The target was a DUF1836 domain-containing protein from Bacillota, possibly a single domain of it. The binding site was a largely helical stretch toward its C-terminal end, and the binder was a 63-residue miniprotein with two helices. All structures and outcomes here were computed, and none was measured in an assay.

Target sequence: MGKVEKLRELSDQLKFPDYNGFPDIELYMDQVLDFLSRSKTSLRDDDRLSSAMVNNYIKADVLPRARGKKYSREHLVYLSIILRLKQVLSVKDTGYLIKVSKHRKTDEEFYESFRSMVETCATALSERALNSEEHLPEIAMRLAVESYLCKIASEYIIDNISSYPDDESDKKLSRPDNTENQK

Starting binder: NKNFKSEEEAFEAMLKAFIDKLEELMDALKKGEINAQELFKAITDFIEKLMDAFEEALKKLNQ

Folding the sequences together gives this model.
Amino acid sequence: MGKVEKLRELSDQLKFPDYNGFPDIELYMDQVLDFLSRSKTSLRDDDRLSSAMVNNYIKADVLPRARGKKYSREHLVYLSIILRLKQVLSVKDTGYLIKVSKHRKTDEEFYESFRSMVETCATALSERALNSEEHLPEIAMRLAVESYLCKIASEYIIDNISSYPDDESDKKLSRPDNTENQK
Amino acid sequence: NKNFKSEEEAFEAMLKAFIDKLEELMDALKKGEINAQELFKAITDFIEKLMDAFEEALKKLNQ
């Protein structure tokens, strides 16, 4: 099996549902966990969402509180994104980045923008693999180091958003309280 | 005998160059010399150049 076919098979396993694939009804915790378990967010580790994780995201102010022990489509959108970004960024930085990036967008606009970004990046990586003359260990090393550098750049921008506002309303979203402690 | 310490030095030099570039680009953004789209392109272009230089340095260390 060629490396292109192997990469394509892996990519197919990581597909996102589109926004209209989320239930437009409120769910109890066990139903949220069941729904999100149907999609893989990582190829290696068990990425099963647990009630403890959901509760921790609420405590960290990354995810809104449930209303009467029920969770909405908004929660499913946030959780779907959190489960992917937390593999690169801390939960706290993930939550902050989501809040800043979602500003002035509907849940649908934000989710579909995120899906489009993932798909665009995945396509670019597949094309680079198709055109690569490198052996698989070299490709793996290059991707690992590029991921590390991209993570650093993302964290650096997050830490400095309040210093470079795009408009006046964004200044309030980037208050120093986000840096009060542990990075 | 592996030249492990030299590889570590190459990696640290790459990392330092990258951080210095980020600071330079963020300062340019702050001064209005570039916009956000130009910042993104500059970061991605620099990562590509930096990875090429790093891989070349590693090849020389293994010769």

The first design made L15E+M26F in the binder's first helix, where Leu15 lay against target Tyr148 and Met26 against target Tyr156 and Asn160. Predicted binding moved upward, and this design became the current lead. Glu15 kept its contact with Tyr148 and added a hydrogen bond, while Phe26 also reached target Ile157. Either the polar bond or the broader ring could have helped.

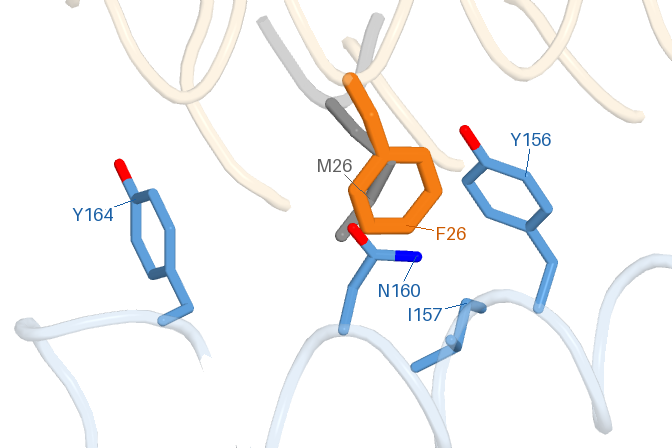
M26F beside target Tyr156, Ile157, Asn160 and Tyr164, with the old side chain gray, the new one orange and target residues blue. Dashes in these pictures mark polar contacts in a single prediction; the discussion ignores those that don't recur across predictions.

F11Y+E23F changed a ring resting on target Tyr148 and a glutamate grazing target Tyr156. The pair probably left the binder holding less tightly, according to the prediction. Both replacements made the same contacts as before, so these did not explain the loss.

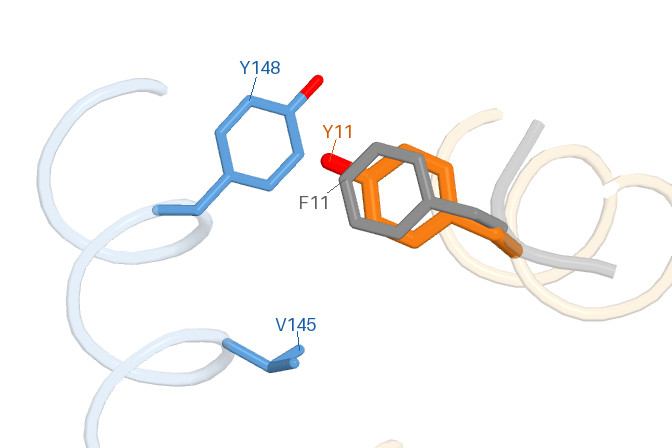
F11Y with target Val145 and Tyr148.

F11A+F54Y again altered the partner of target Tyr148, along with Phe54, which brushed target Val145 from the second helix. Predicted affinity went down sharply. The binder could not be placed with confidence, perhaps because alanine was too small to cover the tyrosine as Phe11 had.

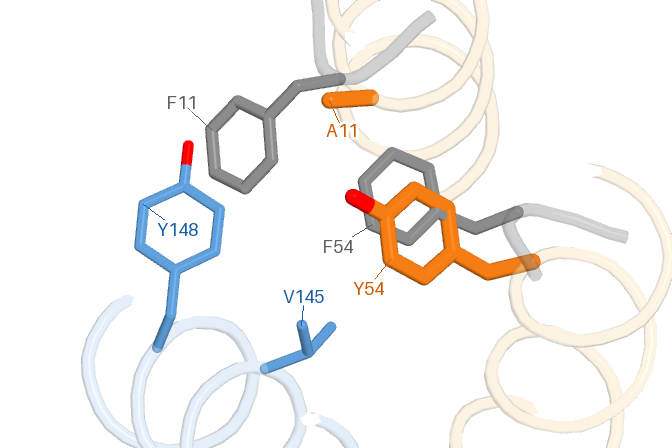
F11A+F54Y with target Val145 and Tyr148.

L50D+D52E replaced a leucine at the edge of target Leu149 and an aspartate that formed a salt bridge with target Arg142. Predicted binding showed no clear change, and the current lead stayed. Asp50 remained marginal and Glu52 lost the bridge, suggesting that the ion pair was dispensable. Elsewhere, binder Leu22 gained target Ile152, while Phe26 lost Ile157.

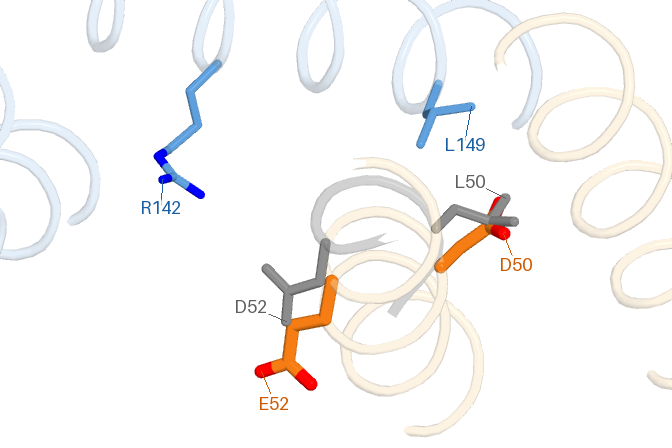
L50D+D52E with target Arg142 and Leu149.

F11L+F18K changed the ring on target Tyr148 together with Phe18, which sat among target Leu149, Ile152 and Ala153. The binder was predicted to hold far less tightly. No reliable binding arrangement emerged. Burying lysine's charge in that nonpolar patch would probably be costly, although the smaller side chain at 11 may also have contributed.

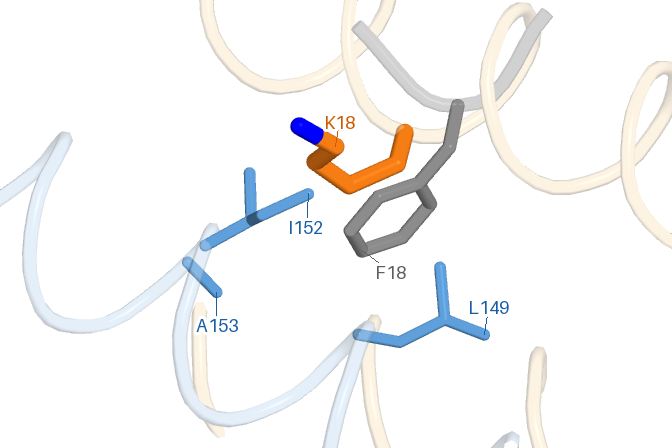
F18K with target Leu149, Ile152 and Ala153.

E23L+E55Q removed two acids: Glu23, at the fringe of target Tyr156, and Glu55, which paired with target Arg142 but lay near the like-charged target Glu134. Computed affinity held steady, and neither mutation was kept. Leu23 settled against Tyr156, while Gln55 only skimmed its neighbors. Losing an attraction and a repulsion together may have balanced out.

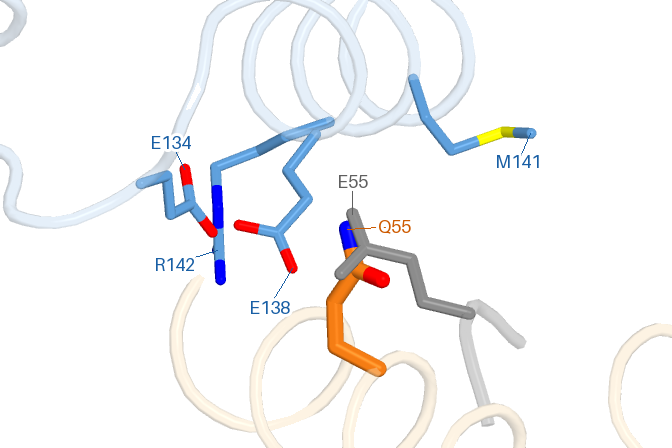
E55Q with target Glu134, Glu138, Met141 and Arg142.

L29F+E55M changed that same Glu55 along with Leu29, which had only slight contact with target Tyr164. Predicted binding rose, making this the current lead. Phe29 had no stable partner on the target, but Met55 lay against target Glu138, Met141 and Arg142. Its flexible, nonpolar chain suits both another methionine and the carbon stems of charged residues, making it the likelier contributor, though it was not tested alone.

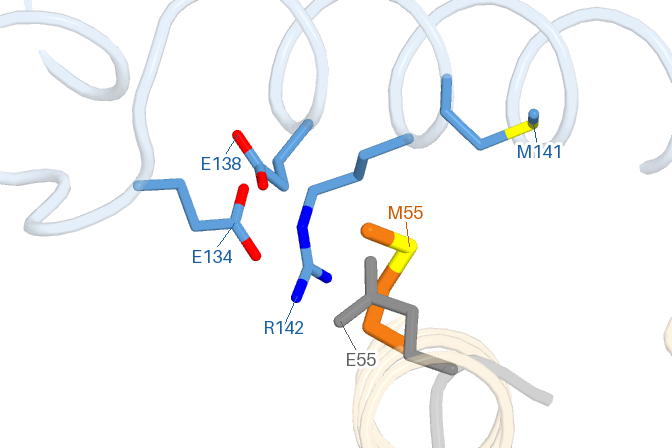
E55M with target Glu134, Glu138, Met141 and Arg142.

E23P+E48R replaced Glu23, now resting on target Tyr156, and Glu48, which had no lasting target contact. The binder was expected to hold about as tightly, so the current lead was retained. Pro23 still met Tyr156, Arg48 approached the like-charged target Arg128, and binder Phe54 slipped off target Val145. Even proline, which often disturbs helices, appeared tolerable at 23.

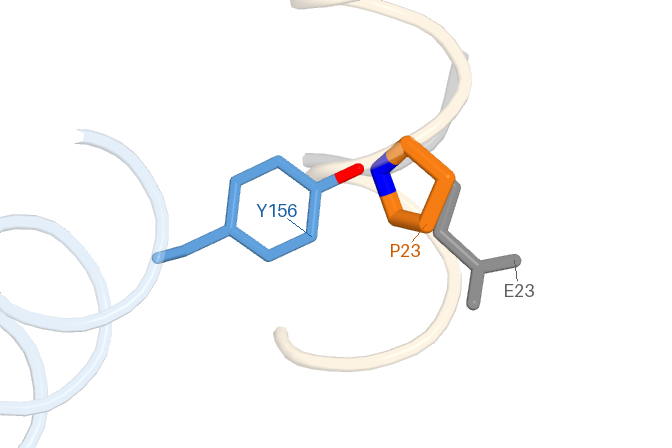
E23P with target Tyr156.

F54Y+K59R altered the ring lying on target Val145 and a lysine with no regular partner. Modelled affinity stayed about level, and the pair was set aside. Tyr54 preserved the contact, while Arg59 only brushed target Glu134 and Glu138. This tolerance of tyrosine pointed to F11A as the likelier cause of the earlier drop with F11A+F54Y.

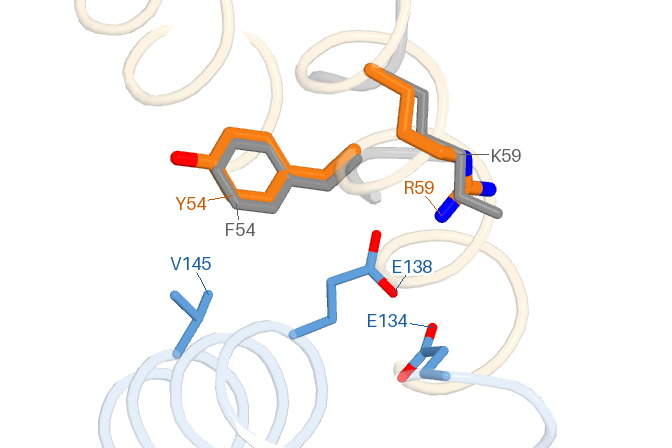
F54Y+K59R with target Glu134, Glu138 and Val145.

F11H+F18M replaced Phe11, then against target Val145 and Tyr148, and Phe18, against target Leu149, Ile152 and Ala153. Predicted binding fell steeply. His11 scarcely reached Tyr148, and Met18 kept only Leu149, while other contacts shifted around them. Neither the smaller polar ring nor the flexible chain seemed to reproduce phenylalanine's broad nonpolar face.

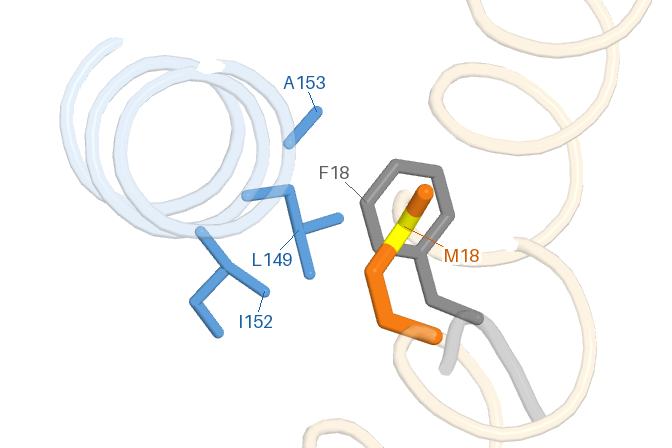
F18M with target Leu149, Ile152 and Ala153.

N3D+M51A changed a binder loop residue away from the interface and Met51, which lay across target Arg142, Val145 and Glu146. The binder was predicted to hold more tightly, and this became the current lead. Asp3 made no steady contact and Ala51 kept only Glu146, but binder Ile47, Leu50 and Leu58 gained target Cys150, Leu149 and Met141, respectively. The smaller side chain may have let the second helix settle closer.

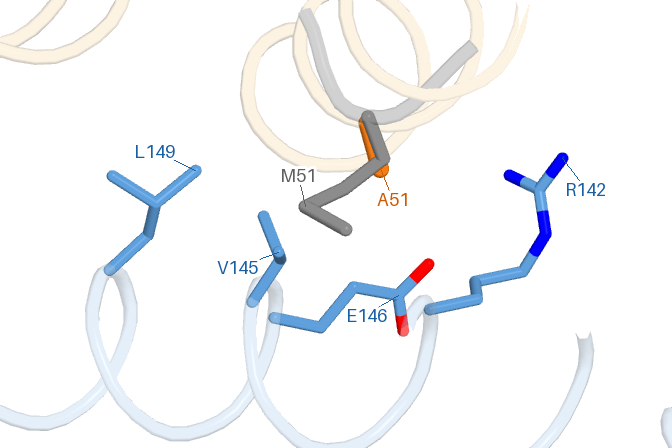
M51A with target Arg142, Val145, Glu146 and Leu149.

E48R+F54Y combined two earlier mutations, with Glu48 now skimming target Arg142 and Glu146, and Phe54 on target Val145. Predicted affinity was essentially unchanged, and the current lead stood. Tyr54 kept Val145, while Arg48 lay against target Arg128, where charge repulsion may have offset the added contact.

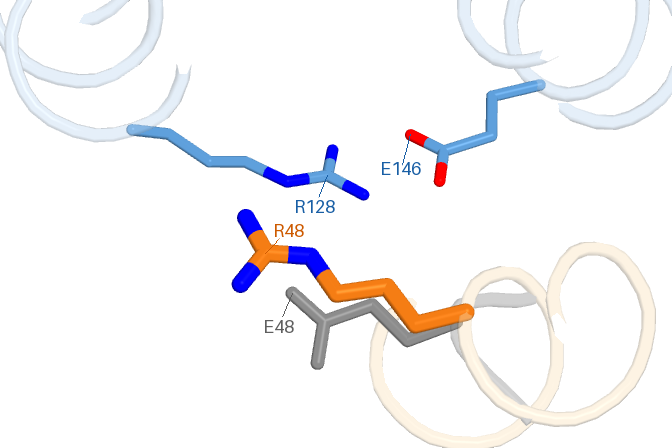
E48R with target Arg128 and Glu146.

E15W+E48A changed that peripheral Glu48 and the glutamate hydrogen-bonded to target Tyr148. Computed binding moved strongly downward. Trp15 retained both the bond and the packing, Ala48 had no stable contact, and binder Met14 lost target Leu149. Tryptophan's bulk may have shifted the helix, but the contacts explained little of so large a loss.

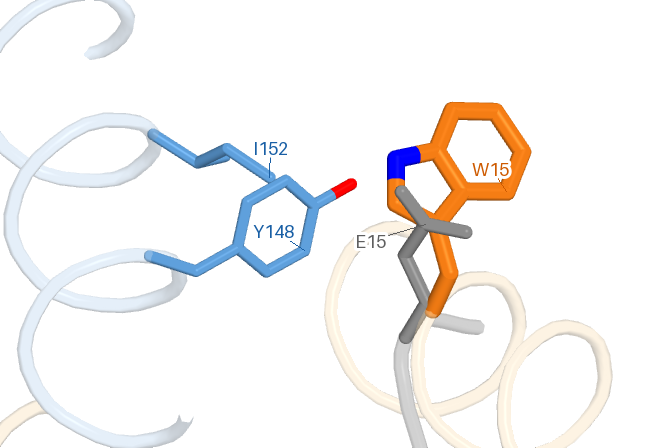
E15W with target Tyr148 and Ile152.

E7P+K31S altered two first-helix residues, neither in sustained contact with the target. The binder probably held just as tightly, by prediction, and the pair was not adopted. Both positions stayed off the interface, and a new contact between binder Lys30 and target Tyr164 brought no evident benefit.

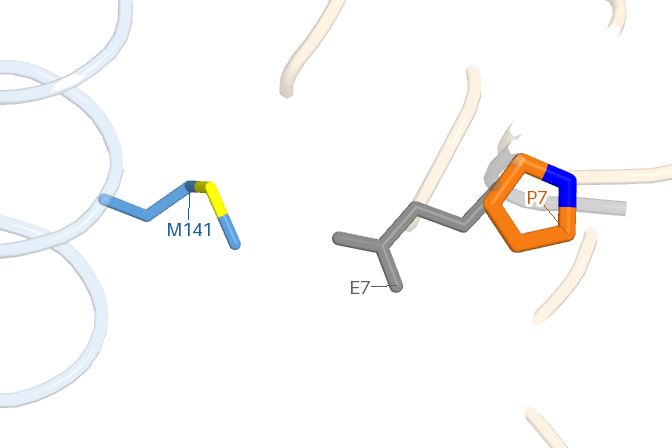
E7P with target Met141.

F18Y+M55Y put tyrosines in place of Phe18, on target Leu149, Ile152 and Ala153, and Met55, on target Glu138, Met141 and Arg142. Predicted affinity dropped greatly. Tyr18 formed a hydrogen bond to the backbone of Leu149 but lost Ala153, and Tyr55 kept only Glu138. The new bond apparently could not make up for poorer packing at one or both sites.

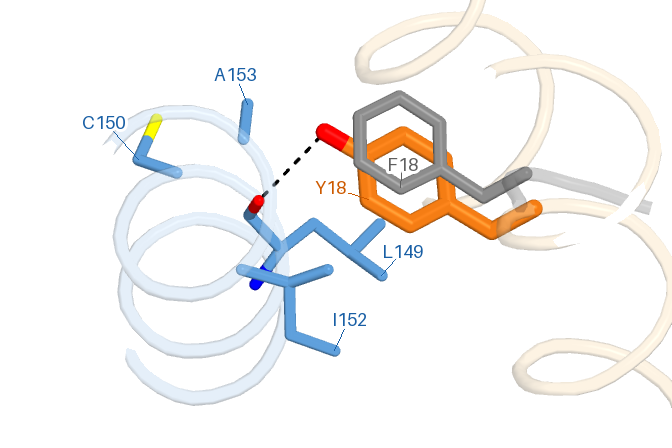
F18Y with target Leu149, Cys150, Ile152 and Ala153.

N1G+K49Y changed the binder's first residue and a second-helix lysine, both without steady target contacts. Predicted binding moved in no clear direction, so the current lead remained. Neither replacement engaged the target, which probably accounted for the result.

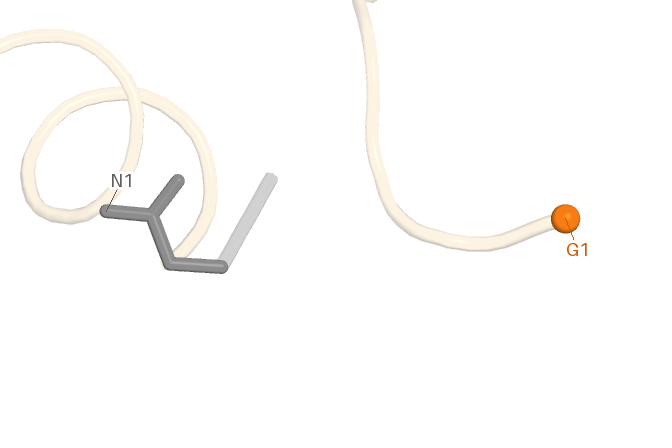
N1G, with the old binder laid onto the new pose and no target residue near enough to draw.

The best design overall was the one produced by N3D+M51A, which also carried L15E+M26F and L29F+E55M. It was predicted to bind far better than the starting binder, with a confidently modelled interface.

Final binder: NKDFKSEEEAFEAMEKAFIDKLEELFDAFKKGEINAQELFKAITDFIEKLADAFMEALKKLNQ

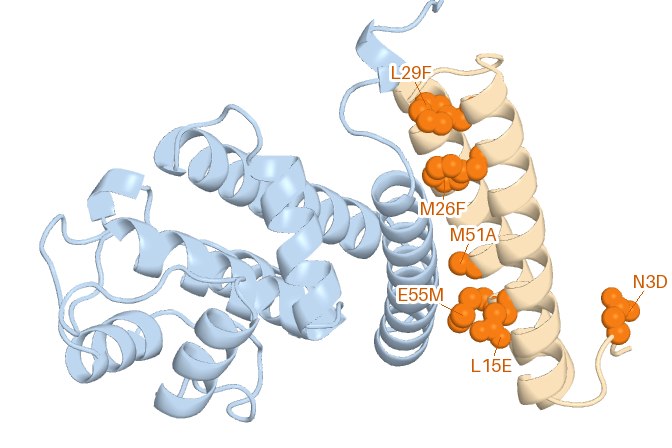
The final complex, with the target pale blue, the binder pale orange and the side chains that differ from the start as orange spheres.

The predictions favored a largely nonpolar binder face along the target helix from Glu138 to Asn160. On the binder's first helix, that meant Phe11 on Tyr148 and Phe18 among Leu149, Ile152 and Ala153, supported by Met14 and Leu22. Glu15 supplied a hydrogen bond to Tyr148, and Phe26 covered Tyr156 and Asn160. On the second helix, they favored a small residue at 51, flanked by nonpolar Ile47, Leu50, Phe54 and Leu58, with flexible Met55 across target Glu138, Met141 and Arg142.

Mutations were always paired, so these individual preferences remained inferences. The clearest thing to avoid was replacing binder Phe11 or Phe18, since every design that did so lost predicted affinity, even with tyrosine. Large rings at 15 and 55 were also suspect. Position 54 tolerated tyrosine, the salt bridge from Asp52 appeared optional, and designs that changed only positions off the interface offered no predicted gain.